Student: The target is a DUF1433 domain-containing protein from the Bacillus cereus group: MNNKTNEEKEIVAKAEEVTIKYFKEREELDVVITGHEFSPNDFQTVFIDGHVKGDKSKTFGVGIEYGGGEYNISSRSYSKSLKLKE

The starting design is a minibinder of 93 residues: GPDLSFHIKFPDGEEVVVEFFDAKKSILPEVKFPAFGKLHRARIELGDESPSLEEIAEKIAEALREVLPDIPFTLIVRDEDGNEVTIEVEPKQ

The two are predicted to dock like this:
Amino acid sequence: MNNKTNEEKEIVAKAEEVTIKYFKEREELDVVITGHEFSPNDFQTVFIDGHVKGDKSKTFGVGIEYGGGEYNISSRSYSKSLKLKE
Amino acid sequence: GPDLSFHIKFPDGEEVVVEFFDAKKSILPEVKFPAFGKLHRARIELGDESPSLEEIAEKIAEALREVLPDIPFTLIVRDEDGNEVTIEVEPKQ
């Protein structure tokens, strides 16, 4: 139990770090993380939710695959008002 | 860019974009997207075959209709080669 909880905390922390770095480096946006959810079917994916700092209407979600030892963004979803780069 | 993307256009002018960056891994199992002040989750299953873009678009439209049954929307699906499929989805009545 406690080891499982610590493992999940580490996964979330890393996924949040990747998400924040992605938005800062690729999109030049500062973001606020608002939540996470592990995939219920154990696709080794955690979803990270958030919005642009200072504008809660500019919301996003990213899927982070963690099961290969690396943390990779496999998907992103967002309101088009956010206008992310391709 | 993404291997596959789709846009959902709503009657009020809101548009949502969903992008996948490794489509060979993507059985497109689950996505979360914001709409109408809340976060929705859709499960999109494409099977093991190599579906056409039209088959992919139909599966996405079906998944979205279950999540958003009361709202008409336009679904536009694009692959990395620039092919595009558009589906007008009517609300369930």
């Amino acid at each position: 139990m406690n080891n499982k909880t610590n493992e999940e905390k580490e996964i979330v922390a890393k996924a949040e770090e990747v998400t924040i770095k992605y938005f800062k480096e690729r999109e030049e946006l500062d973001v606020v993380i608002t939540g996470h959810e592990f995939s219920p079917n154990d696709f080794q994916t955690v979803f990270i939710d958030g919005h642009v700092k200072g504008d809660k209407s500019k919301t996003f979600g990213v899927g982070i695959e963690y099961g290969g030892g690396e943390y990779n963004i496999s998907s992103r979803s967002y309101s088009k008002s956010l206008k992310l780069k391709e | 860019g993404p291997d596959l993307s789709f846009h959902i256009k709503f009657p009020d002018g809101e548009e949502v974009v969903v992008e996948f960056f490794d489509a060979k891994k993507s059985i497109l199992p689950e996505v979360k997207f914001p709409a109408f002040g809340k976060l929705h989750r859709a499960r999109i299953e494409l099977g093991d075959e190599s579906p056409s873009l039209e088959e992919i678009a139909e599966k996405i439209a079906e998944a979205l209709r279950e999540v958003l049954p009361d709202i008409p929307f336009t679904l536009i699906v694009r692959d990395e080669d620039g092919n595009e499929v558009t589906i007008e989805v009517e609300p369930k009545q």

Where do they meet?

Tutor: The binder's second strand pairs with a target strand, making backbone hydrogen bonds along the target's S74, R76, Y78 and K80. Its third and fourth strands cover the target's P40 and F47 and the acidic E37 and D49. All structures and binding outcomes here are computed, not measured.

Student: Would E to S at position 15, F to K at 20 and E to Q at 30 make the binder better?

Tutor: Probably not; it looks unchanged. The binder's S15 keeps the backbone bond to target K80 but loses the salt bridge, and K20 only grazes target S75. Q30 trades the target's S39, P40 and F47 for hydrogen bonds to E37 and S77. Gains may offset losses.

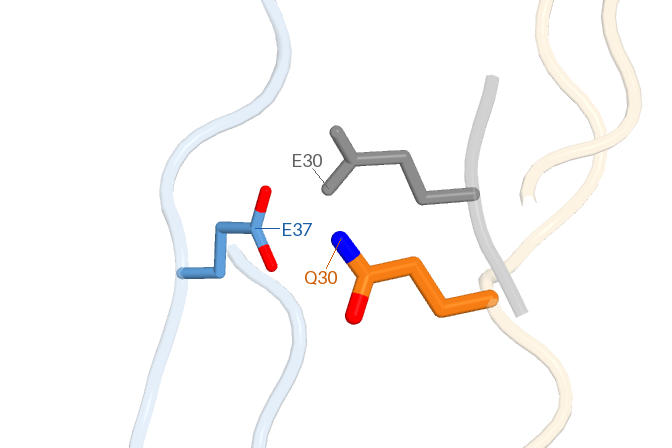
E to Q at position 30 near target E37, with the old binder overlaid on the new pose, the old side chain gray, the new orange and target residues blue. Here and below, any dashes link polar atoms that lie close in one sampled model; the text goes by what most predictions agree on, which may be fewer bonds.

Student: Does binding survive V to D at position 17 intact?

Tutor: No, it is predicted to weaken. In the second strand, V17 lies against the target's Y78 and K80, while aspartate keeps only Y78. A likely cost is pressing a carboxylate, which prefers water, against an aromatic ring.

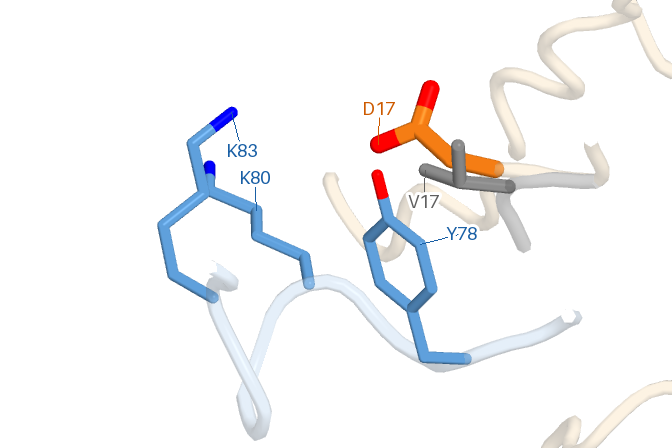
V to D at position 17, with target Y78, K80 and K83.

Student: Is binding lower or higher after V to F at position 17 and F to T at 20?

Tutor: Neither; the prediction is essentially the same. F17 keeps valine's contacts, suggesting room for a larger nonpolar group. T20 loosens against target S75, and the binder's F21 loses target I73, with no evident net cost.

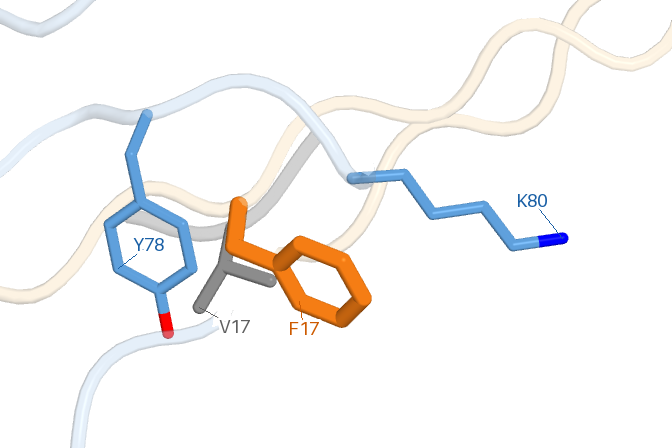
V to F at position 17, with target Y78 and K80.

Student: Suppose I claim that E to L at position 19 with K to M at 25 gives a better binder. Do you agree?

Tutor: I disagree; it is expected to bind worse. The binder's E19 has a salt bridge to target R76 and a hydrogen bond to Y78, while its loop residue K25 pairs with target E65. Nonpolar side chains can do none of this. The variant has no reliable placement on the target, so its contacts are unknown, and neither mutation can be blamed alone.

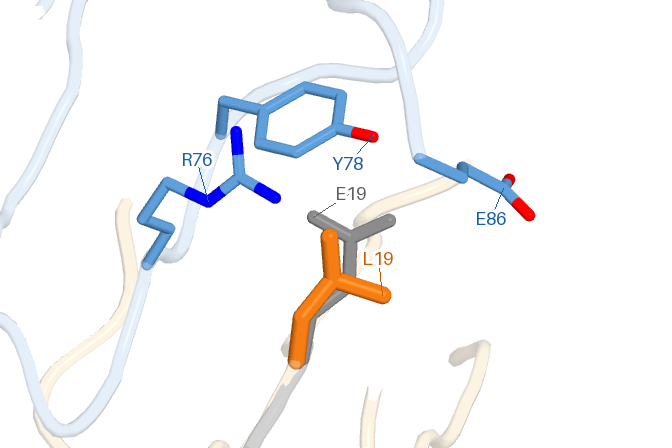
E to L at position 19, with target R76, Y78 and E86.

Student: Would V to T at position 17, K to R at 32 and L to A at 39 outcompete the best design so far?

Tutor: Plausibly not; they are predicted to be evenly matched. T17, branched like valine and uncharged, holds target Y78 while losing K80. In the third strand, R32 preserves the salt bridges to target E37 and D49. In the fourth, A39 scarcely reaches target D49, which leucine rests against.

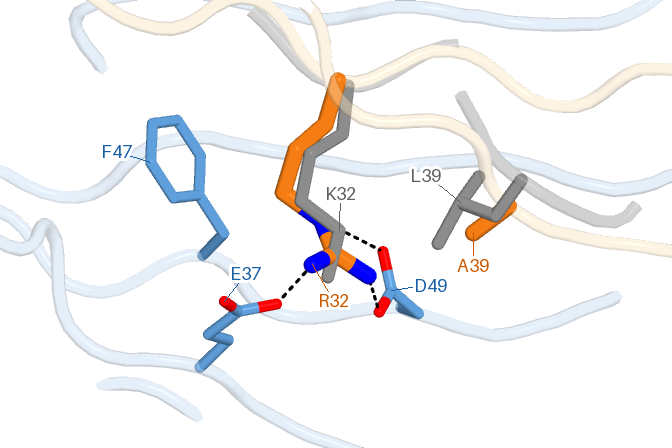
K to R at position 32 and L to A at 39, with target E37, F47 and D49.

Student: Is R to K at position 43 positive, negative or null for affinity?

Tutor: Most likely null, as modelled. This fourth-strand arginine only brushes target N41, and lysine keeps the charge without any lasting contact, so little is at stake.

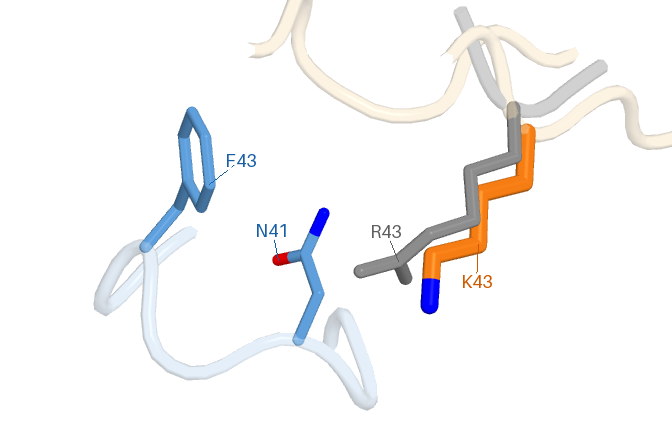
R to K at position 43, with target N41 and F43.

Student: Would K to G at position 32 and I to L at 56 improve the binder?

Tutor: Probably not; the prediction looks unchanged. Glycine gives up the target's E37, D49 and F47, retaining a backbone hydrogen bond to S77. The binder's R41 picks up target F47 and D49, which may compensate. Position 56, in the helix, has no steady contact either way.

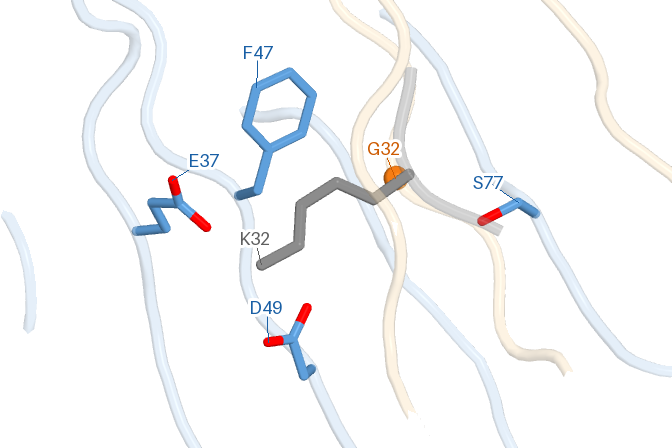
K to G at position 32, with target E37, F47, D49 and S77.

Student: Does binding hold up under V to F at position 17, E to V at 19 and P to I at 29?

Tutor: No, modelled binding weakens. V19 keeps the backbone bond to target R76 but loses that salt bridge and the contacts with Y78. In the third strand, I29 loses proline's contact with target F43, while F17 preserves valine's contacts. Both variants lacking an acid at 19 fare worse, which is suggestive, though neither isolates it.

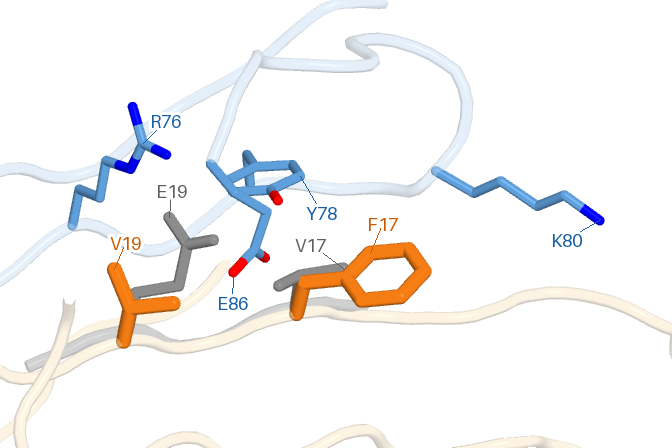
V to F at position 17 and E to V at 19, with target R76, Y78, K80 and E86.

Student: Is binding lower or higher after F to R at position 20?

Tutor: Neither; it is computed to be about the same. The ring rests on target S75, whereas arginine merely skims S74 and S75, and the binder's E30 slips off target P40. These small polar serines apparently do not need an aromatic partner.

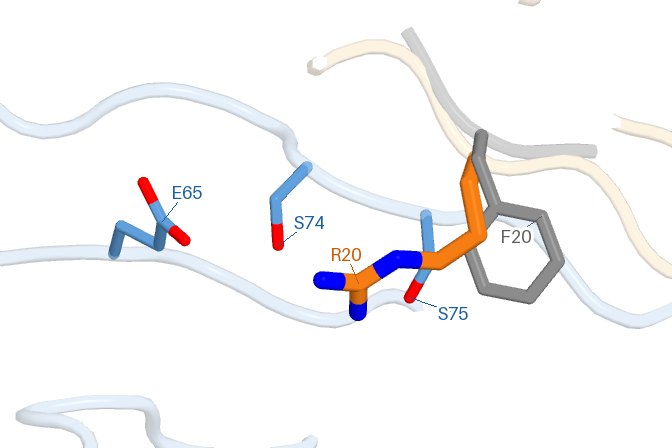
F to R at position 20, with target E65, S74 and S75.

Student: Agree or disagree: H to D at position 7, E to D at 19 and P to R at 34 make a better binder?

Tutor: I agree; it is predicted to bind better and becomes the best design so far. In the first strand, D7 forms a salt bridge with target K80, which histidine hardly reaches. D19 loses target Y78 but keeps its bonds to R76 and now nestles against it. R34 retains target T59 and loses Y78. Matching acids to the target's basic residues plausibly helps, but the mutations share the credit.

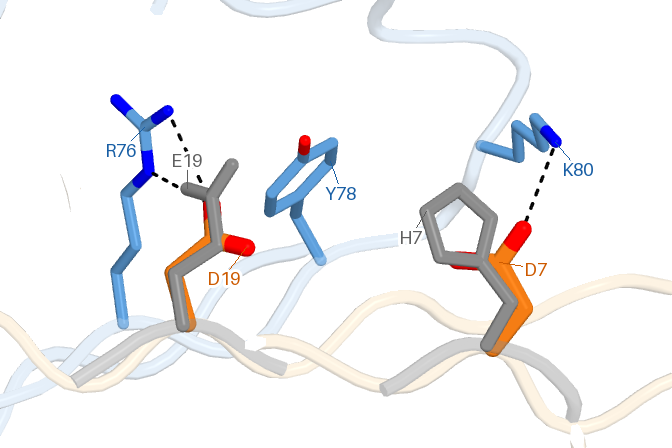
E to D at position 19 and H to D at 7, with target R76, Y78 and K80.

Student: With those carried forward, would F to Y at position 33 outcompete the best design so far?

Tutor: Plausibly not; the predictions look even. This third-strand phenylalanine only grazes target S77, and tyrosine's added hydroxyl finds no steady partner on the target.

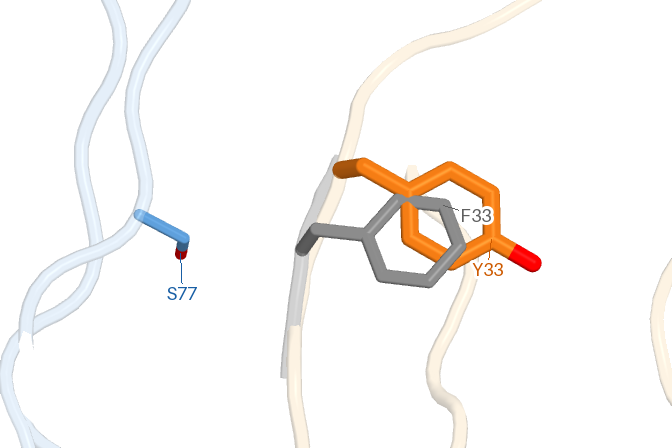
F to Y at position 33, with target S77.

Student: How do you rate V to E at position 17 for affinity?

Tutor: Most likely negative, by prediction. The contacts do not readily explain it: E17 keeps valine's and adds a hydrogen bond to target Y78 and a salt bridge to K80. The binder's R78 does come near the like-charged target K80. With aspartate also worse, I infer that an acid here costs more than its bonds repay.

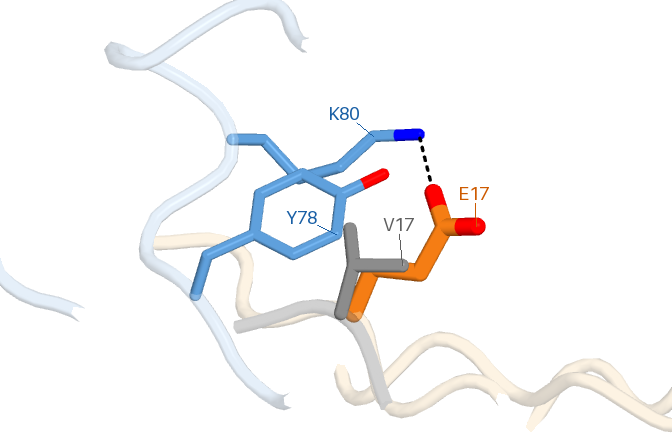
V to E at position 17, with target Y78 and K80.

Student: Would P to K at position 2, V to I at 17 and R to G at 34 make the binder better?

Tutor: Probably not; it looks unchanged. I17 reproduces valine's contacts, G34 loses target T59, and loop residue K2 brings a positive charge near target R76. The arginine at 34 seems dispensable, at least in this combination.

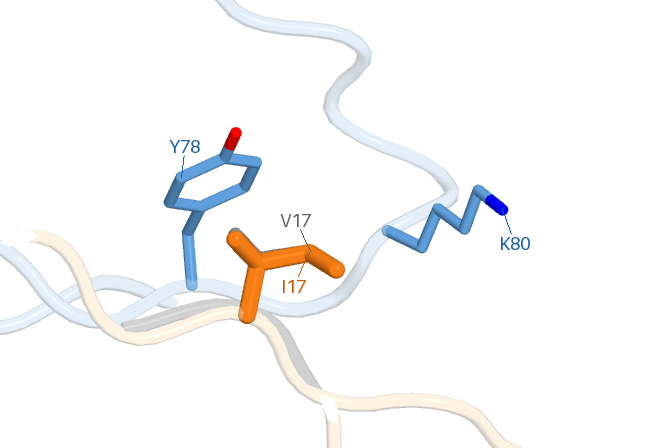
V to I at position 17, with target Y78 and K80.

Student: Does binding survive E to R at position 30 intact?

Tutor: Yes, it is predicted to stay intact. Glutamate lies against the target's P40 and F47, while arginine turns to E37 and forms a salt bridge. One interaction seems to stand in for another.

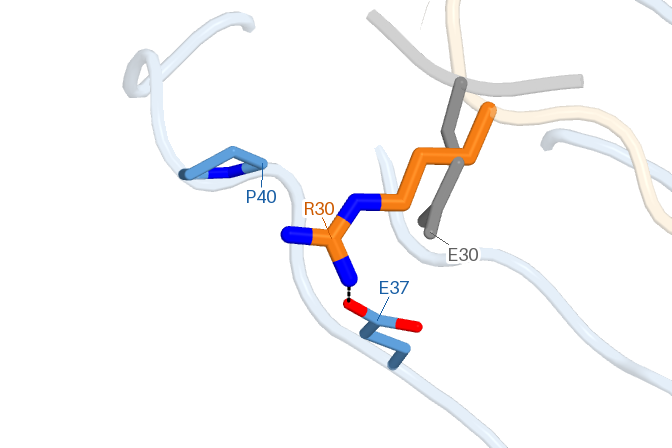
E to R at position 30, with target E37 and P40 and the old binder overlaid on the new pose.

Student: Is binding lower or higher after V to A at position 17, E to D at 30 and R to L at 43?

Tutor: Far lower, as modelled. A17 keeps its partners, but D30 loses target P40 and F47, and L43 loses the hydrogen bond that arginine now makes to target N41. The binder shifts, its F20 leaving target S75 and its K32 losing target F47 and the D49 salt bridge. The damage may come from that wider rearrangement, and no mutation can be singled out.

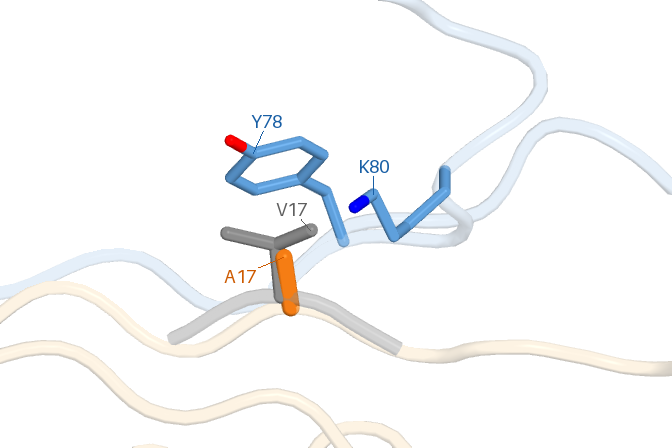
V to A at position 17, with target Y78 and K80.

Student: Suppose I claim that R to L at position 41 gives a better binder. Do you agree?

Tutor: I agree; predicted binding improves, making this the best design so far. This fourth-strand residue trades a salt bridge with target E37 for contact with P40 and F47, whose nonpolar rings plausibly suit leucine. The binder's E30 also gains a hydrogen bond to target N41, and its K32 and L39 settle against target E37 and D49, respectively.

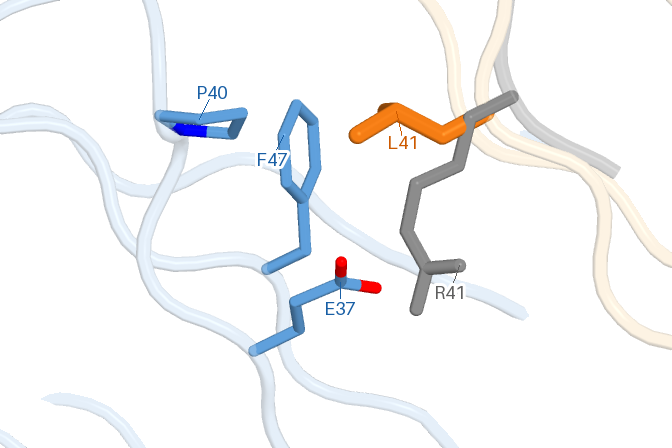
R to L at position 41, with target E37, P40 and F47.

Student: Keeping L41, would V to I at position 17 outcompete the best design so far?

Tutor: Plausibly not; they are modelled as evenly matched. Isoleucine holds the target's Y78 and K80 as valine does. Some contacts elsewhere lapse, including the binder's D7 salt bridge to target K80, so that bridge may not be essential.

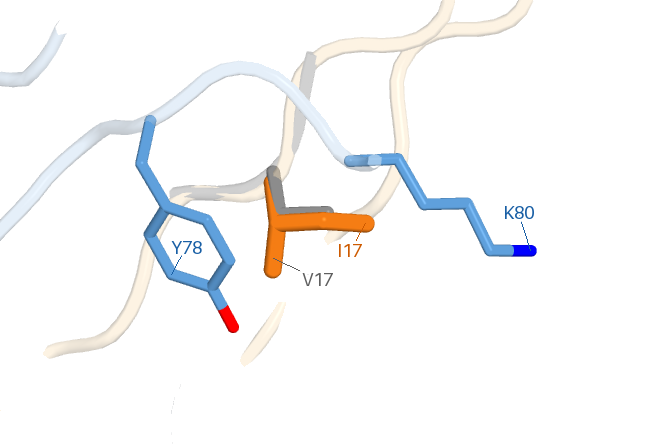
V to I at position 17, with target Y78 and K80.

Student: Is P to L at position 29 with K to T at 32 positive, negative or null for affinity?

Tutor: Most likely positive, by prediction, and both are kept. T32 gives up the salt bridges to target E37 and D49, hydrogen bonds to D49 instead, and retains F47 and S77. Threonine's branched shape also suits strands. L29 has no steady contact, but its neighbor L28 now meets target F43. Either mutation could be responsible.

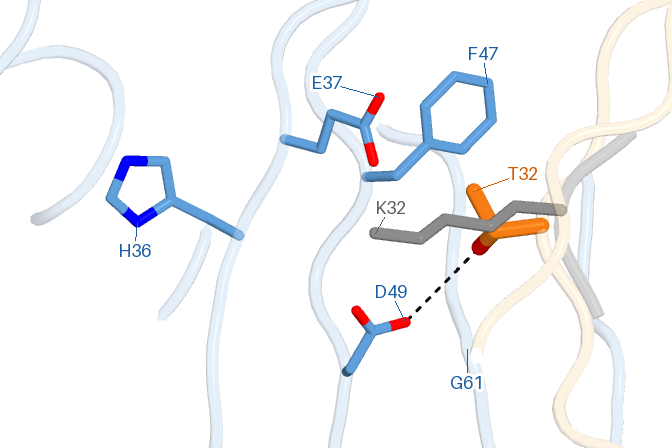
K to T at position 32, with target H36, E37, F47, D49 and G61.

Student: Which design is best overall?

Tutor: The one carrying D7, D19, L29, T32, R34 and L41. It is predicted to bind far better than the start, with a confidently modelled interface: GPDLSFDIKFPDGEEVVVDFFDAKKSILLEVTFRAFGKLHLARIELGDESPSLEEIAEKIAEALREVLPDIPFTLIVRDEDGNEVTIEVEPKQ

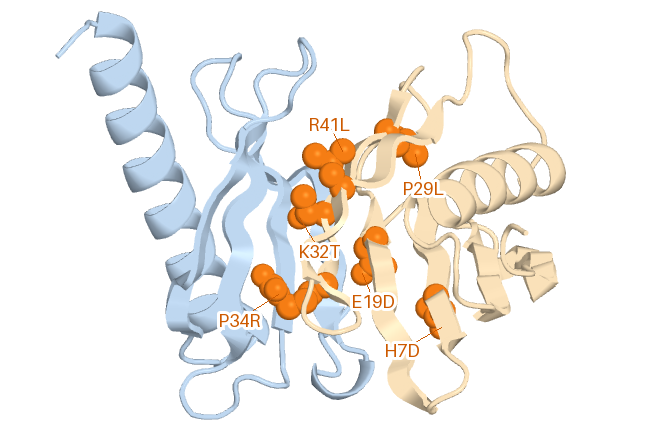
The final complex, with the target pale blue, the binder pale orange and side chains that differ from the start as orange spheres.

Student: So what does this target want from a binder?

Tutor: The predictions favor a strand paired through binder positions 15, 17, 19 and 21, with F21 lying across the target's I73 to R76. Position 17 suits an uncharged side chain, such as valine or isoleucine, against target Y78. Position 19 appears to want an acid facing target R76, and an acid at 7 may help near target K80.

Over the target's P40 and F47, they favor leucine at binder position 41, the only gain traced to a single mutation. Threonine at 32, beside target F47 and D49, is favored together with leucine at 29. Binder positions 20, 30 and 34 tolerate quite different side chains.

They argue against an acid at 17, even one that adds a salt bridge, and more tentatively against a nonpolar residue at 19. Above all, they disfavor combining shorter side chains at 17 and 30 with leucine at 43.